A tyrosine in the last strand of the target, a bacterial DUF4258 domain-containing protein, lay at the heart of this binding site. Around it were more aromatic rings, several arginines and, to one side, a helix. The binder was an 85-residue helical minibinder.

Target sequence: MSFVNNGATKPIRLSYHARGYFSRRGFTEAEVCDAIRTSPWRATRGPRWETSKEFPYNTVWNGTFYAVKRVRPIFVEEATEIVVVTVYTYFF

Starting binder sequence: DPDDELFEALFAQIDRTEGRFRALLNNAAGFRPEARAFQRDIRRSAARLKSAAKREEVLINAALLVEAYRAQVEIERERRRRQQQ

In silico complex, binder last:
């Protein structure tokens, strides 16, 4: 298992397509930033990183109630910023 | 950019497919062929993009969509299993 916890203060920017998923996938920008700044990073496809963090949810998604969500941003670290390519969520 | 219209159309296809996958969360038998068909179709269509970067972005997003919904299908099956105990 390898990871990088980058507590660095680089600005985080969600790409145009990632911003389009907030309501549909049930995450907020604050949660994405929280996951990236406070959770271990893992290398993934190509030059990308991913991380994940679980949050209380206690809400209906897709017609079903779930107590917990896992927010999983996929992102690239650039020289002056972190760019979130997409975000997936899992509901438990 | 001659790729822009195709690129946005492919993301619209990804978005429509997500809606279909959500309708199949409790139907693994229906999900699996839909996921295979989507991966085949999006790979064929993305090959028409001239920009390698745009092509990779579409294909990564498509692969991650399938991965995420396959995982959620399994989560739903496990939830049903626990509720029957």

All structures and effects on binding described here were computed, and none was measured.

That tyrosine was the target's Y88. At the start, the binder's third helix laid L64, L65 and A68 against it and continued past the target's Y90, F91 and F92. The binder's first helix faced H17, Y21, R24 and R25 of the target's helix. Mutations below always refer to the binder, and each mutant was built from the best design so far and compared with it.

Under F11Y+A71E, the predicted affinity moved upward. In the binder's first helix, Y11 rested against the target's H17, as F11 had. In the third, E71 kept the alanine's contact with the target's Y90 and added a hydrogen bond, a natural pairing of carboxylate and tyrosine hydroxyl. Meanwhile, the binder's N61 lost its hydrogen bond to the target's T86. The new bond may have helped, but this mutant alone could not divide the credit. Both mutations were carried forward.

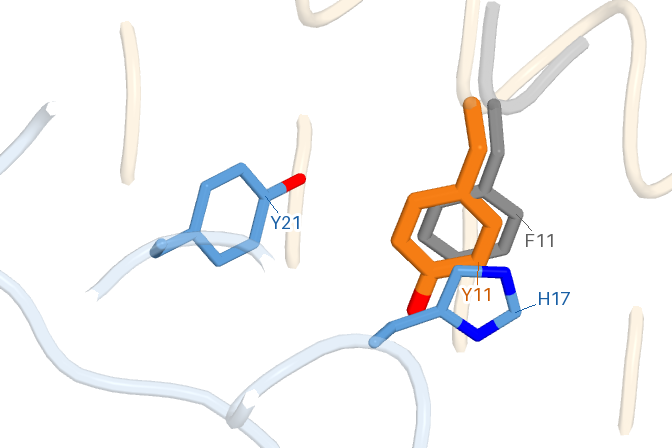
F11Y beside the target's H17 and Y21, with the old side chain in gray, the new one in orange and target residues in blue. The close-ups each come from a single predicted structure, whose polar contacts are dashed; the text goes by what most predictions agree on, which may be fewer bonds.

Once E57Y+A68L was made, the binder was predicted to grip far more loosely than the best design so far. E57 had only grazed the target's H17 and R48, whereas Y57 leaned on H17. L68 reached beyond the alanine's partners, Y88 and Y90, to the target's Y21 and R25. The binder also shifted: its L64 and E67 gained contacts, but its Y11 left the target's H17 and its D15 lost a hydrogen bond to Y21. The added bulk may have displaced the first helix. The pair was dropped.

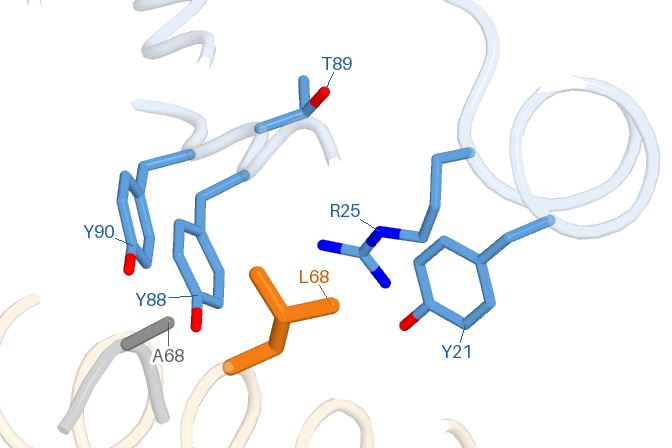
A68L among the target's Y21, R25, Y88 and Y90.

With A68L+Q72R+I75R adopted, the model had the target held far more weakly. Previously, A68 had sat against the target's Y88 and Y90, Q72 had hydrogen-bonded to the backbone of F91, and I75 had covered Y90 and F92. The mutant could not be placed reliably, so its contacts were unknown. Crowding at position 68, or long, charged side chains in place of the other two, could have been responsible. None was kept.

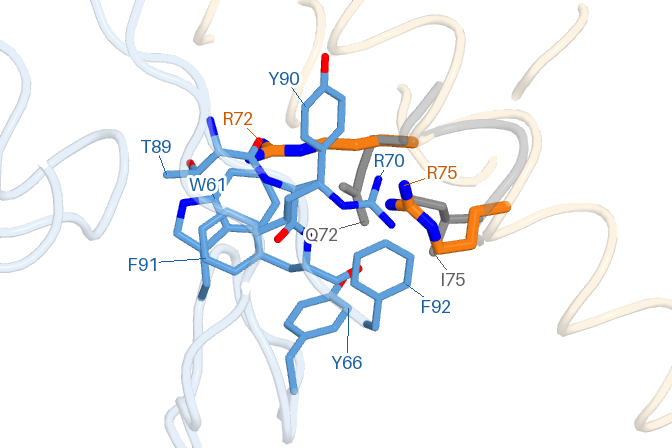
Q72R and I75R, laid onto the earlier design's pose, near the target's Y90, F91 and F92.

Carrying R22L+E76N, the binder was essentially unchanged in predicted binding. In the first helix, L22 kept the arginine's contacts with the target's R24, W61 and N62. It gave up a hydrogen bond to the backbone of R24, but also removed a positive charge from beside that arginine. N76 still hydrogen-bonded to the target's Y66, with less packing. Among other adjustments, the binder's E71 traded its bond to the target's Y90 for a salt bridge with R70. Gains and losses perhaps cancelled, and the best design so far stood.

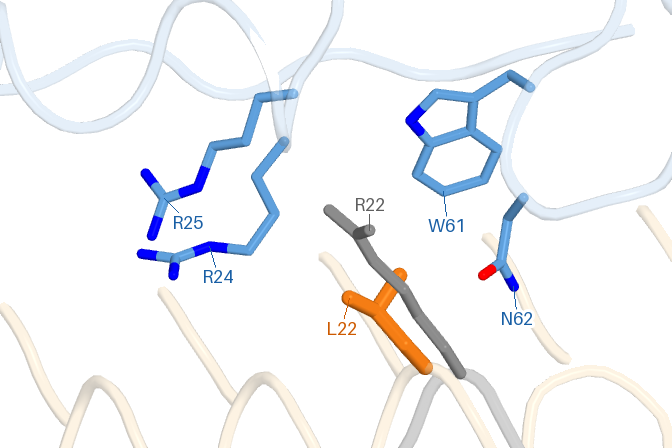
R22L next to the target's R24, W61 and N62.

After N61E, the binder showed a predicted gain in affinity. This third-helix asparagine had made a backbone hydrogen bond to the target's Y88; the glutamate instead lay against T86. As the only mutation, it earned the credit. Its greater length may have suited the reach to the strand, and its charge the nearby arginines of the target, although no salt bridge appeared. E61 was carried forward.

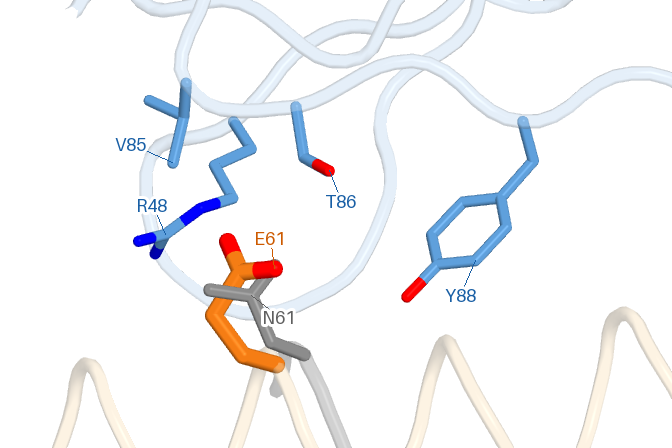
N61E with the target's R48, V85, T86 and Y88.

When E76D was introduced, the modelled complex was no different in strength. Near the far end of the third helix, aspartate both touched and hydrogen-bonded to the target's Y66, just as glutamate had. Since asparagine had also made that bond, the position seemed to accept polar side chains of differing length and charge. E76 stayed.

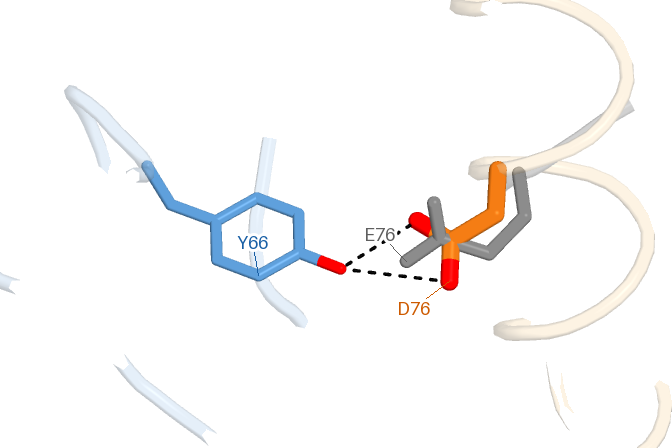
E76D beside the target's Y66.

Under Y11F, the computed affinity did not move appreciably. Either ring lay against the target's H17, so the hydroxyl appeared dispensable here. This reversal also suggested that A71E had supplied the gain in the first mutant. Y11 remained in place.

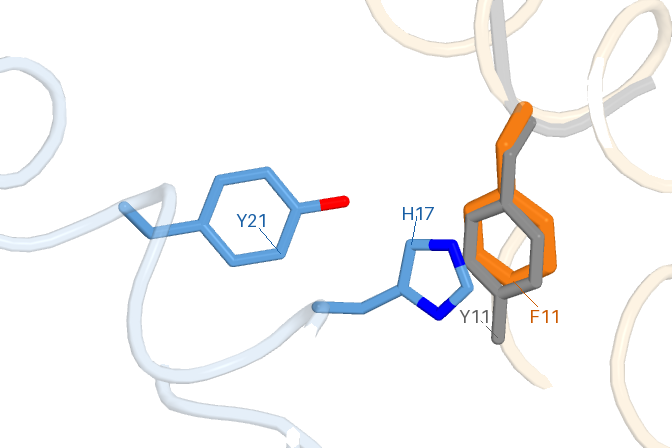
Y11F near the target's H17 and Y21.

Once E61D+A63G was made, the binder was expected to grip more loosely. The shorter D61 left the target's T86 and formed a salt bridge with R48. G63 lost the alanine's contact with the target's R45, and the binder's I60 came away from R45 too. Glycine also tends to destabilize helices, so either mutation could have done the harm. A new salt bridge was evidently no guarantee of a better prediction, and both were discarded.

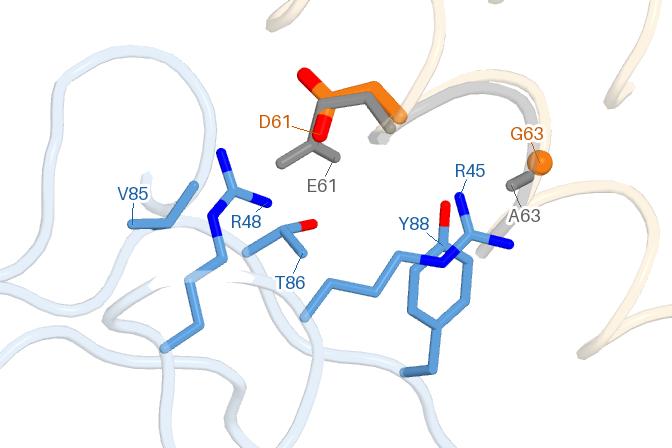
E61D and A63G facing the target's R45, R48 and T86.

With E8L+I60F+Y69F adopted, the target was predicted to be held about equally tightly. F60 kept the isoleucine's contacts with the target's R45 and R48 and extended to I74, so there was room for a ring. E8 and Y69 had merely brushed the target's H17 and W61, respectively, and their replacements found no lasting partner. The extra hydrophobic surface brought no net benefit, and the set was left behind.

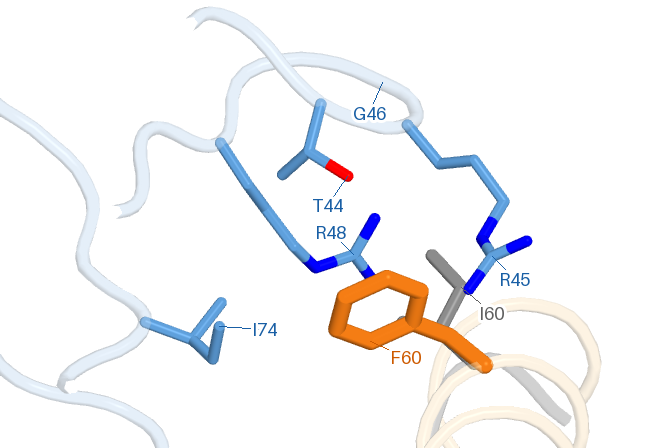
I60F against the target's R45, R48 and I74.

Carrying L64F+R79V, the binder was severely impaired in predicted binding. L64 had nestled against the target's I74 and Y88, while R79, toward the end of the helix, had lain along Y66 and hydrogen-bonded to the backbone of F65. No trustworthy arrangement emerged for the mutant. A rigid ring may have been too large at position 64, and valine could not supply the arginine's side-chain hydrogen bond, but the two effects were not separated. L64 and R79 stayed.

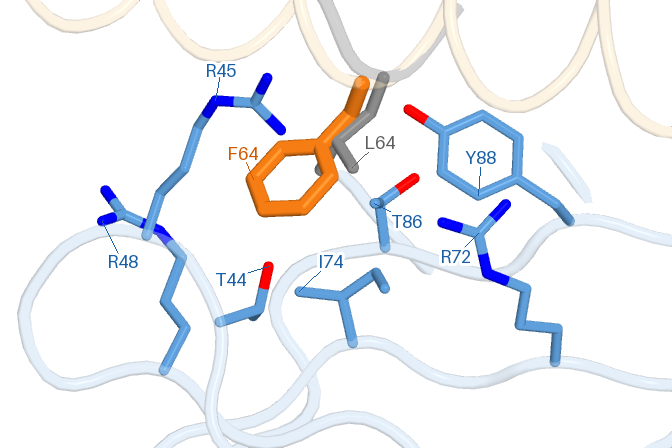
L64F among the target's R45, R48, I74 and Y88.

After Y11W+D15Q+I75H, the binder showed a large loss in predicted affinity. W11 still met the target's H17. D15 had formed a hydrogen bond with the target's Y21 and a salt bridge with R24, whereas neutral Q15 scarcely reached either. H75 retained the target's F92 but lost Y90, and the binder's R79 let go of the backbone of F65. Weakened anchoring in both helices plausibly outweighed a new contact between the binder's L25 and the target's N62. All three mutations were rejected.

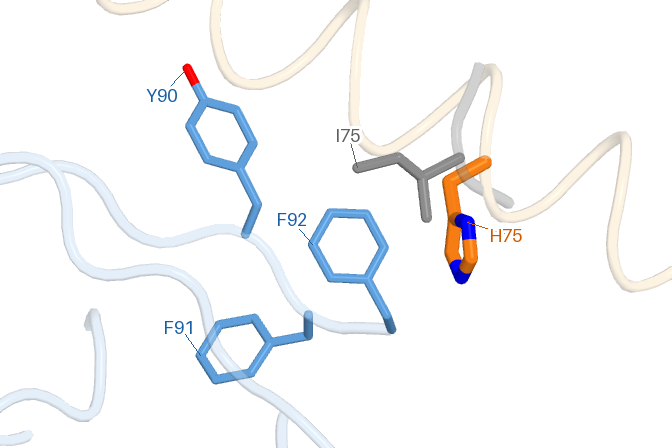
I75H by the target's Y90, F91 and F92.

When Y69N was introduced, the complex was computed to be about as tight as before. The third-helix tyrosine had been in only faint contact with the target's W61, and asparagine made no consistent contact. That ring apparently contributed little to the interface. With nothing gained, Y69 was retained.

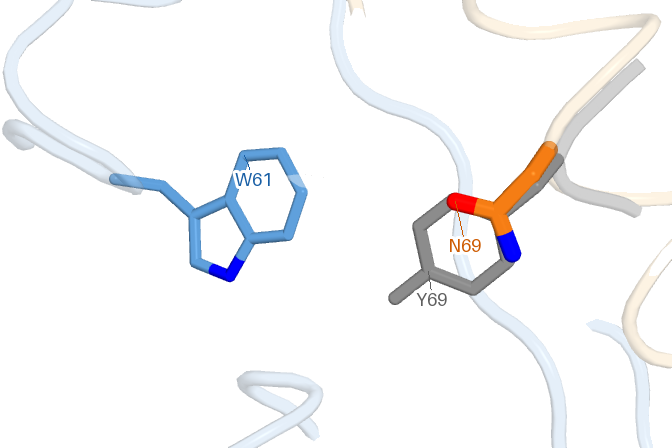
Y69N near the target's W61.

Under E56D+I60V+A68V, the predicted affinity rose. E56 had by then no stable partner, but D56 formed salt bridges with the target's R45 and R48, and V60 still lay against those arginines. V68 met the target's Y88 and Y90 without extending to Y21 and R25 as leucine had. Elsewhere, the binder's E8 gained a hydrogen bond to the target's H17, and its L65 lost a backbone bond to Y88. Better charge pairing and a snugger fit were both plausible causes, though neither was isolated. All three mutations were carried forward.

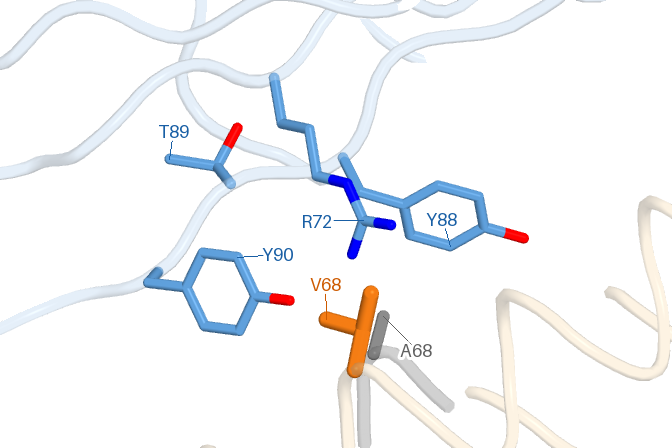
A68V with the target's R72, Y88 and Y90.

Once F7L was made, the binder was predicted to grip about as tightly as the best design so far. F7 had just skimmed the target's H17, and leucine made no regular contact. The binder's E61 replaced its E8 as hydrogen-bond partner to that histidine, and its E18 lost packing against the target's R25. Position 7 seemed peripheral, and the mutation was not kept.

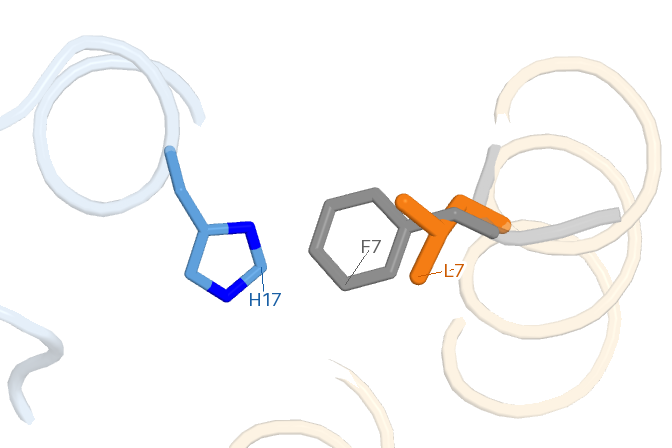
F7L near the target's H17.

With Y11F+R22L adopted, the target was expected to be held more weakly. F11 preserved the contact with the target's H17. L22 retained W61 and N62 but, unlike the arginine, neither touched the target's R24 nor bonded to its backbone. The binder's E8 lost its bond to H17, and its D15 and E18 rearranged against the target's R24 and R25. Each mutation had been tolerated earlier, R22L alongside E76N, so the cost probably depended on their combination or on the changed background. Both were dropped.

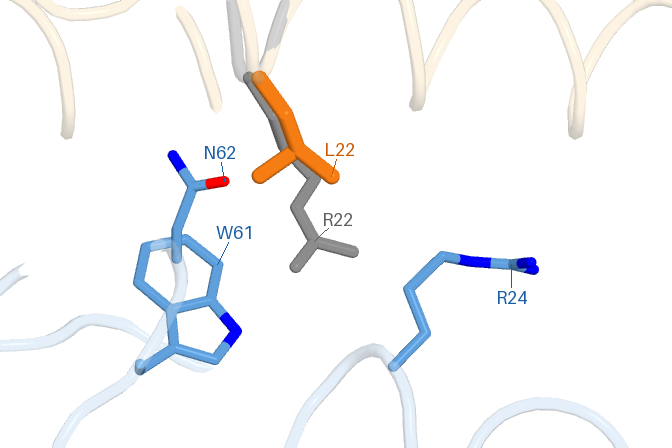
R22L with the target's R24, W61 and N62.

Carrying R22M+E71W+E76M, the binder was greatly impaired in modelled binding. The original side chains had hydrogen-bonded to the target: R22 to the backbone of R24, E71 to Y90 and E76 to Y66. Their replacements were largely nonpolar, and tryptophan added considerable bulk. The prediction settled on no dependable binding position, so contacts could not single out a cause. The mutant was set aside.

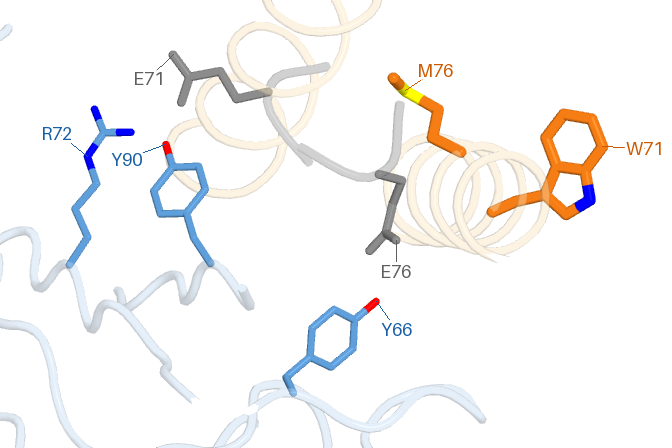
E71W and E76M, laid onto the earlier design's pose, near the target's Y66, R72 and Y90.

The best design overall therefore carried F11Y+E56D+I60V+N61E+A68V+A71E. It was predicted to bind far better than the start, with a confidently modelled interface in which its E61 hydrogen-bonded to the target's T86 and Y88.

Final binder sequence: DPDDELFEALYAQIDRTEGRFRALLNNAAGFRPEARAFQRDIRRSAARLKSAAKRDEVLVEAALLVEVYREQVEIERERRRRQQQ

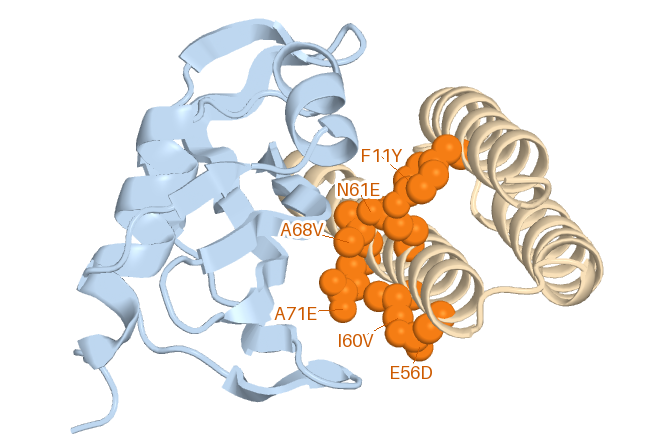
The whole final complex, with the target in pale blue, the binder in pale orange and side chains that differ from the start as orange spheres.

For this target, the predictions favored a helix with moderately sized hydrophobic side chains along the aromatic strand: binder L64, L65 and V68 against the target's Y88, and I75 against Y90 and F92. They favored acidic partners for the target's arginines, with binder D56 at R45 and R48, E67 at R72, and D15 and E18 at R24 and R25. The clearest single gain came from glutamate at binder position 61. Hydrogen-bonding side chains at 22, 71, 72, 76 and 79 completed the interface, while phenylalanine or tyrosine served at 11, and positions 7 and 69 mattered little.

The predictions argued against leucine at binder position 68, large rings at 64 or 71, glycine at 63, and giving up D15, I75 or R79. Because those changes came only with other mutations, each was a caution about a combination rather than a verdict on one residue.